Scientist: A glutamate near the start of the target chain sits on a strand, offering its negative charge to a nanobody. The target is a monooxygenase from Mycobacteriales, possibly just one domain of it.

Target: MAIIGSYERHPDLGCEAVVFLDEESDACVQLQRDLPGGPRAAEYCLTTGASAPVYDAVTQWRRVDDRFEFALVPRAARLFGDEVISFDVIAGDDVTVDELAEHVERLLR

Starting nanobody: QVQLVESGGGLVQAGDSLRLSCAASGRTASILVMAWFRQAPGKEREFVAAIDLGDGSTYYADSVRGRFTISKDNAKNTVNLRMNSLKSEDTAIYYCAASNLLLGDKIGLDEAYKYWGQGTQVTVSS

Backbone model:
Amino acid sequence: MAIIGSYERHPDLGCEAVVFLDEESDACVQLQRDLPGGPRAAEYCLTTGASAPVYDAVTQWRRVDDRFEFALVPRAARLFGDEVISFDVIAGDDVTVDELAEHVERLLR
Amino acid sequence: QVQLVESGGGLVQAGDSLRLSCAASGRTASILVMAWFRQAPGKEREFVAAIDLGDGSTYYADSVRGRFTISKDNAKNTVNLRMNSLKSEDTAIYYCAASNLLLGDKIGLDEAYKYWGQGTQVTVSS
């Protein structure tokens, strides 16, 4: 299933996010991290909007072509119903899939 | 592509109650926080209340704490503001707002909210 990926940087709010949105099912997965120097900049969170956020939820991730795959910690796996989430990514208007992958890599460090 | 529509405003007397509703439509899956702001004539827009849609946490401005209650409708993308014990200083246009970010301590900042409704007038006569 194809998912639209986008990147947002909010310097005035001190955070950045990568958003993966399935427009057909209206489902969302989002990674969010405070910018360097923020109070929670050492960790990131994974959210769906339907459950509490899970901090540092990804143990490993990889990309093959346009497919993004994220292996989850046990707590996140229970909340999201899978130990691995994966999807084919279509980049939104102001980003490429390569750039999205770079943002994901940076947010997950 | 998120639209917010407020309803429930009107003219009431001091001490009365009102219920405002905000319905979200469009690409709502990314919405994490919904809030109410208000603006009285000649004043800056101010935070009233917010709810985190993921964990249900609620937040209130000091001026309305104990009188106003924000809640969400689980079956709909709708947020309600029940306003009890209304005072003349509660007279304002009430705006619904929504954000796709976890806001933490920035939940009261209007620049944190990406989507805004058109507003609904609440007038409290003494």

With each chain numbered sequentially, that glutamate is E8. What surrounds it?

Colleague: The binder's CDR3 meets E8 and nearby target strands, while its CDR1 lies against target L21, E23 and D26 to C28. All structures and binding changes here are computed, and none is confirmed by measurement.

Scientist: Should the mutant N100F+K114M count as a gain in binding?

Colleague: No, it is predicted to lose a great deal. In CDR3, N100 hydrogen-bonds to target E8 and, through its backbone, to target Q30, while K114 forms a salt bridge with E8. The mutant has no reliable placement on the target. Greasy replacements probably leave that carboxylate without partners.

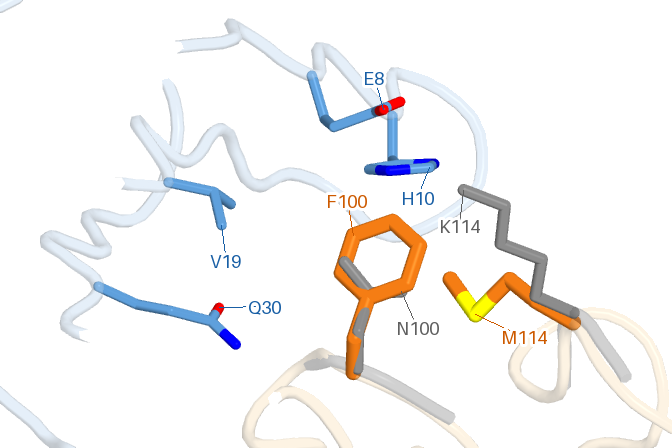
N100F+K114M beside target E8, H10, V19 and Q30, with old side chains gray, new ones orange and target residues blue. The close-ups each come from a single predicted structure, whose polar contacts are dashed; the description keeps to bonds found in a majority of the models.

Scientist: Is G54H+N100Y predicted to be the better binder?

Colleague: No, it is predicted to be worse. G54 in CDR2 only skims the target loop from G49 to A52, and N100 bonds to target E8 and Q30. With rings at both positions, no convincing complex emerges. Either could be too bulky.

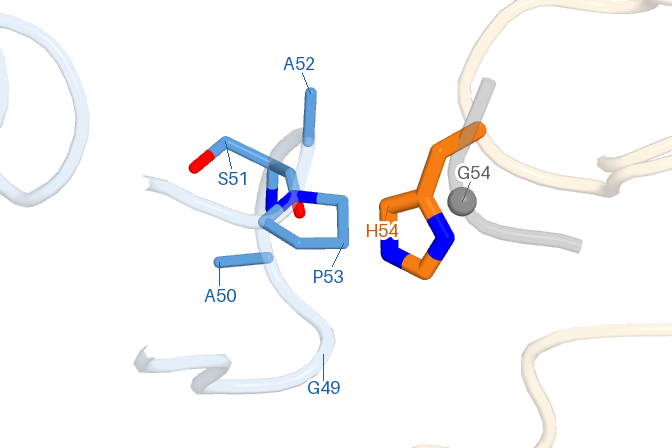
G54H beside target G49, A50, S51, A52 and P53.

Scientist: Would L53S+K114H bind any differently from the best design so far?

Colleague: Yes, much more weakly, by prediction. L53 in CDR2 just grazes target G49, and K114 pairs with target E8. The mutant's placement is uncertain. Histidine is shorter than lysine and mostly neutral, so it may be a poor salt-bridge partner.

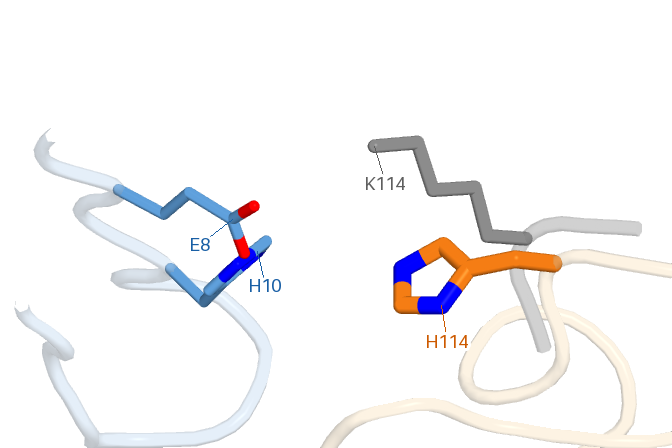
K114H beside target E8 and H10.

Scientist: Would T28F+L53T+N100F hurt the binder's grip?

Colleague: Yes, it is expected to weaken it severely. T28 in CDR1 hydrogen-bonds to target D26, N100 does so to target E8, and L53 brushes target G49. Phenylalanine's side chain can supply neither bond, which may be why no dependable complex appears.

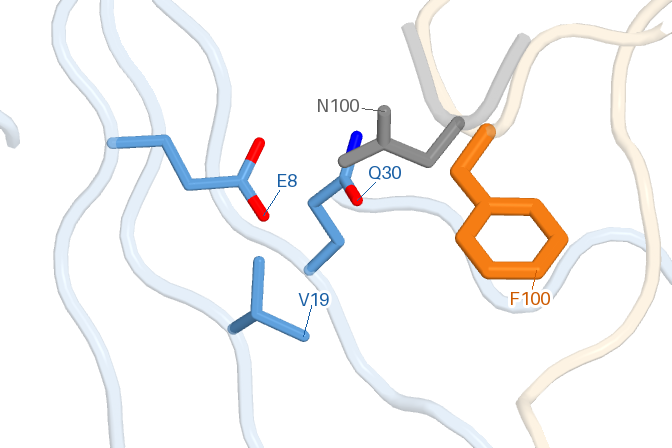
N100F beside target E8, V19 and Q30.

Scientist: Suppose someone swaps in N100L+K114L. Is that an upgrade?

Colleague: No, it is a large predicted downgrade. Both of these partners of target E8 become hydrocarbon, and the binder finds no clear position. Leucine is smaller than phenylalanine, so ring bulk alone seems unlikely to explain the trouble with this pair.

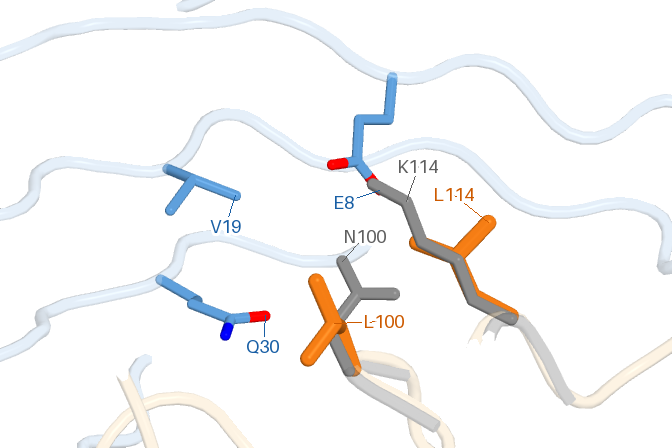
N100L+K114L beside target E8, V19 and Q30.

Scientist: Does A29I+L32V+A112H gain binding?

Colleague: No, the predicted loss is large. In CDR1, A29 nestles against target D26 and A27, with a backbone bond to D26, while L32 lightly touches target Q30 and T47 to G49. A112 in CDR3 rests on target L13. The mutant cannot be placed reliably, perhaps because the alanine sites lack room for larger residues.

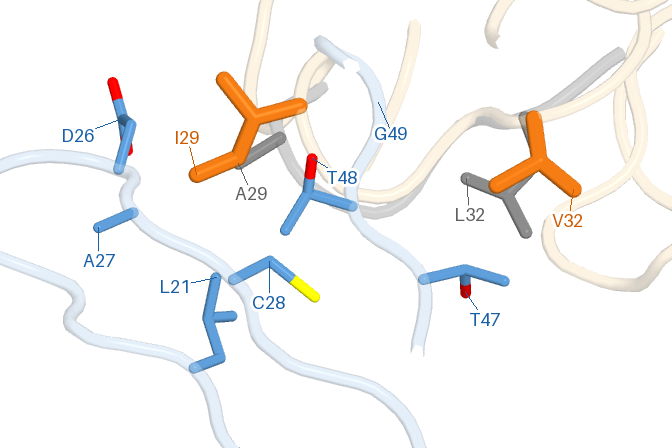
A29I+L32V beside target L21, D26, A27, C28, T47, T48 and G49.

Scientist: Is G26R+L101H the better binder in the predictions?

Colleague: No, it is far worse. G26 in CDR1 hardly reaches target D26, but L101 in CDR3 sits against target H10, C15 and Q32. No trustworthy arrangement remains. A polar ring may fit leucine's place badly, though the arginine could also contribute.

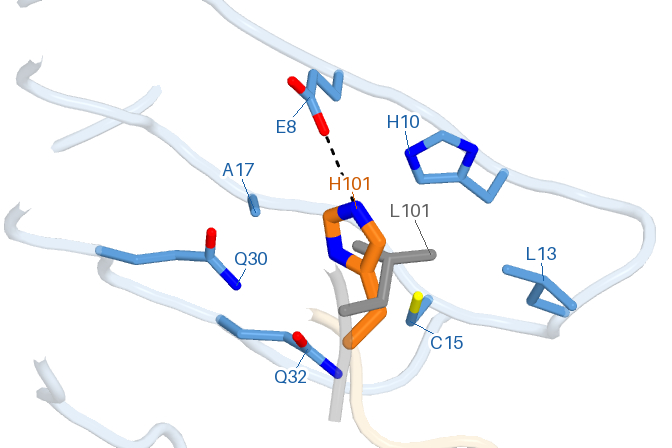
L101H beside target E8, H10, L13, C15, A17, Q30 and Q32.

Scientist: Would S30I+N100G+D110E change how strongly it binds?

Colleague: Yes, it is predicted to bind more strongly, and becomes the best design so far. In CDR1, S30 lies against target C28, whereas I30 reaches target L21, a natural hydrophobic pairing. G100 gives up the bond to target E8 but keeps the backbone bond to target Q30. Position 110 in CDR3 has no lasting contact either way, and binder R27 loses its packing against target E23 but keeps their salt bridge. Credit cannot be divided, but asparagine's bond to E8 appears dispensable here.

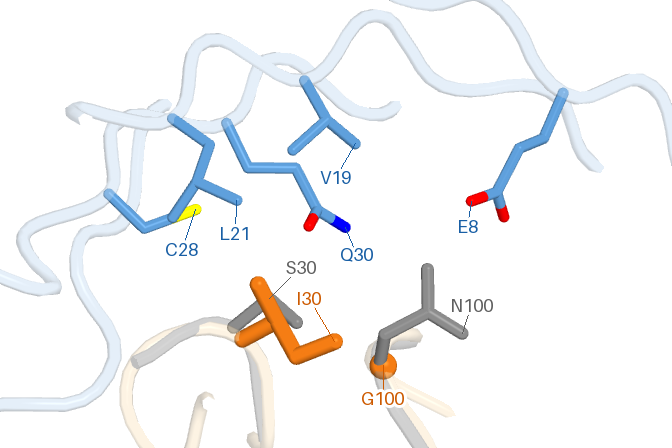
N100G+S30I beside target E8, V19, L21, C28 and Q30.

Scientist: Building on that, would D55P+L102K hurt the grip?

Colleague: Yes, badly, according to the prediction. D55 in CDR2 leans on target A52, while L102 in CDR3 covers target P53 and bonds through its backbone to target Q32. The mutant has no credible placement. Lysine brings charge to a nonpolar contact and proline restricts the backbone, so either could be responsible.

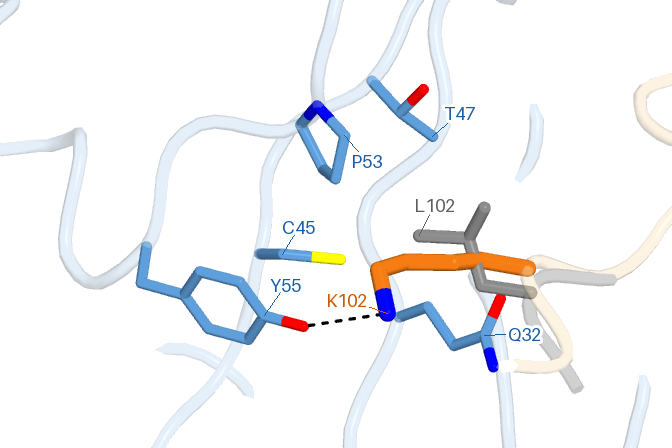
L102K beside target Q32, C45, T47, P53 and Y55.

Scientist: If G56R+S57N goes in, is that an upgrade?

Colleague: Yes, a predicted upgrade, and it is carried into the best design so far. Neither CDR2 position touches the target consistently, before or after, so contacts do not explain it. Added positive charge might suit this acidic target, or the loop might settle differently.

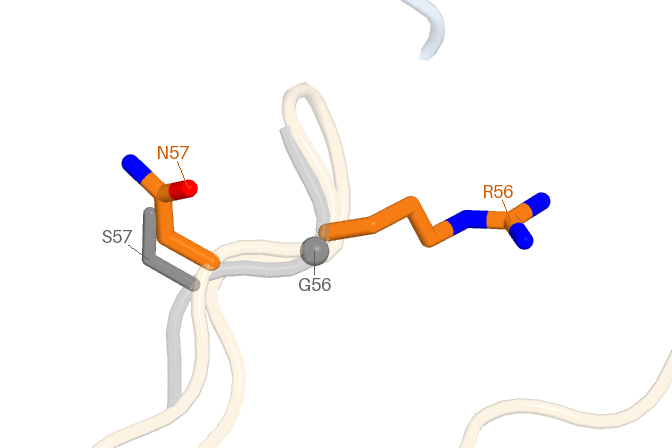
G56R+S57N, with no target residue close enough to be drawn.

Scientist: Should A29R+L53N+A112S be considered a gain?

Colleague: No, it is computed to lose heavily. R29 still touches target D26 but lacks alanine's backbone bond to it and the contact with target A27. Binder T28 also loses its bond to D26, and binder R27 lets go of target L21 and E23. N53 drifts from target G49, and S112 only grazes target L13. Arginine looks attractive beside an aspartate, but its bulk may dislodge CDR1.

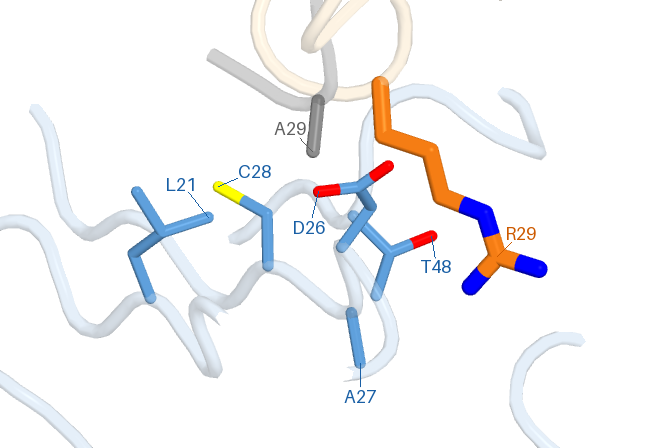
A29R beside target L21, D26, A27, C28 and T48.

Scientist: Is G54R+G100S predicted to bind better?

Colleague: No, far worse. In the best design so far, G54 makes a backbone-to-backbone hydrogen bond with target G49, and G100's backbone bonds to target Q30. Replacing both leaves no convincing complex. Glycine allows close approach and unusual backbone angles, which either site may need.

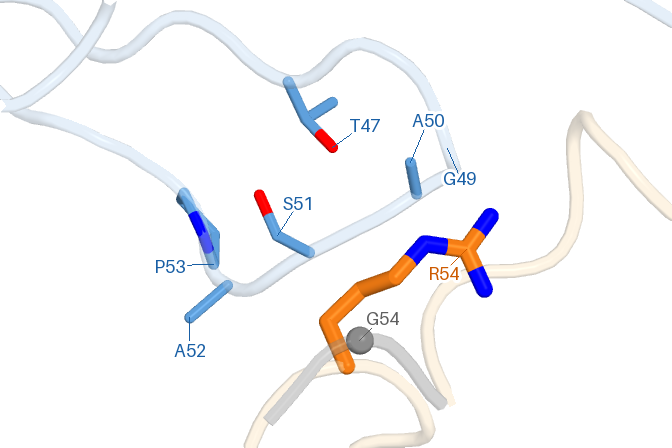
G54R beside target T47, G49, A50, S51, A52 and P53.

Scientist: Would I30L+G54T+L101V bind any differently?

Colleague: Yes, it is modelled as much weaker. L30 still meets target L21. T54 rests against target G49, but its backbone bond shifts to target A52. The shorter V101 keeps target C15 and loses H10 and Q32. Binder L32 and D55 also lose their contacts with target T47 and A52, respectively, suggesting a wider displacement.

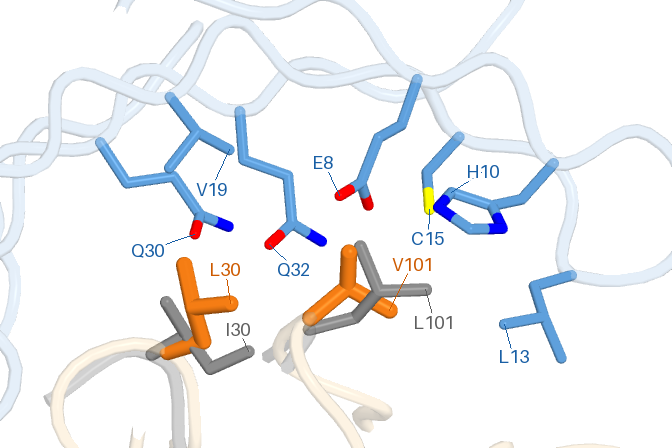
L101V+I30L beside target E8, H10, L13, C15, V19, Q30 and Q32.

Scientist: Would L53F+G100A weaken the hold?

Colleague: Yes, a large weakening is expected. F53 skims target G49 just as leucine does, and A100 retains the backbone bond to target Q30. The contacts leave this loss unexplained, and neither edit can be singled out.

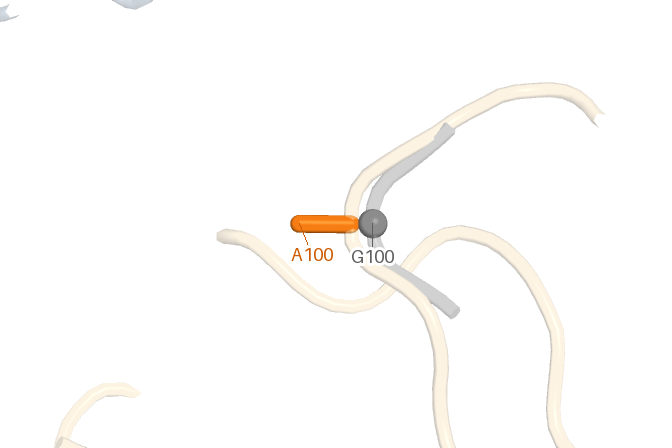
G100A, with no target residue close enough to be drawn.

Scientist: Suppose we take I30L+G54R. An upgrade?

Colleague: No, a steep predicted downgrade. L30 keeps target L21, while R54 presses against target G49 and S51 without glycine's backbone bond. Binder L32 again leaves target T47, and binder D55 leaves target A52. A side chain at 54 may push the loops apart, although I30L is present both times these contacts go.

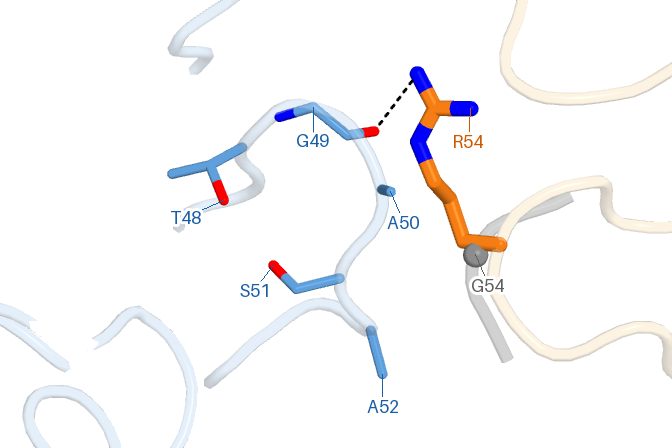
G54R beside target T48, G49, A50, S51 and A52.

Scientist: Does G100L+A112G gain binding?

Colleague: No, it is predicted to lose substantially. L100 only brushes target Q30, without the backbone bond, and G112 keeps little of alanine's contact with target L13. Binder A29 also slips off target A27. Leucine may crowd its site, while glycine removes a useful methyl group.

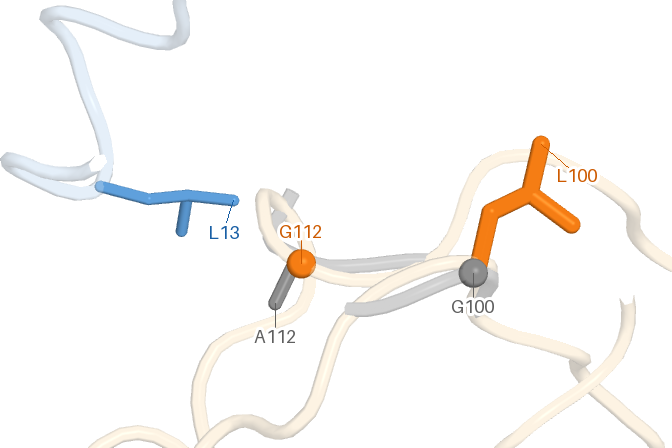
G100L+A112G beside target L13.

Scientist: Is D52E+E111R predicted to be the better binder?

Colleague: Yes, it is predicted better and becomes the best design so far. Position 52 in CDR2 has no steady contact with either side chain. In CDR3, E111 has none, whereas R111 lightly touches target D12 and L13. Reversing the charge near an aspartate plausibly helps, but no salt bridge appears and the edit is not isolated.

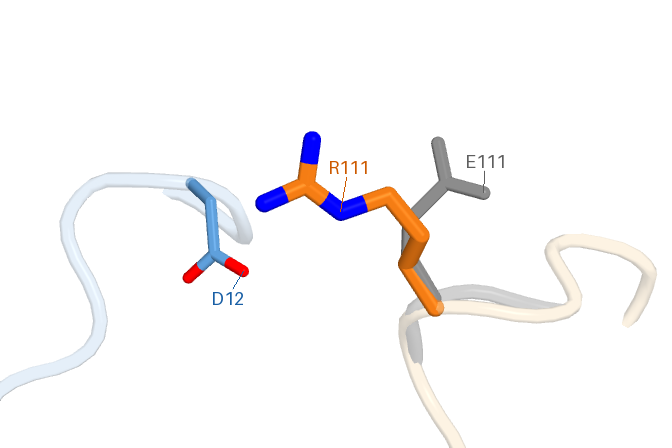
E111R beside target D12.

Scientist: Which design comes out best overall?

Colleague: That one, carrying S30I+D52E+G56R+S57N+N100G+D110E+E111R. It is predicted to bind far better than the start, with moderate confidence in the modelled interface.

Final nanobody: QVQLVESGGGLVQAGDSLRLSCAASGRTAIILVMAWFRQAPGKEREFVAAIELGDRNTYYADSVRGRFTISKDNAKNTVNLRMNSLKSEDTAIYYCAASGLLLGDKIGLERAYKYWGQGTQVTVSS

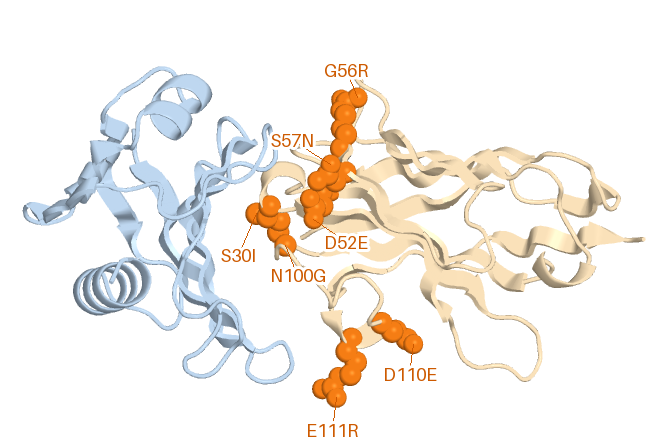
The whole final complex, with the target pale blue, the binder pale orange and side chains that differ from the start as orange spheres.

Scientist: So what does this target want from a binder?

Colleague: In CDR1, the predictions favor R27 pairing with target E23, T28 and a small A29 bonding to target D26, and hydrophobic I30 and L32 against target L21 and T47. In CDR2, they favor G54, backbone to backbone with target G49, and D55 against target A52. In CDR3, they favor G100 bonding to target Q30, L101 against target H10, C15 and Q32, L102 at target Q32 and P53, and K106 and A112 against target L13. Arginines at 56 and 111 accompany predicted gains despite little or no contact.

They disfavor bulk at binder positions 29, 54 and 100, polar or charged replacements for L101 and L102, and replacing L53, K114 or A112. Because every mutant combines edits, these preferences are inferences about each position.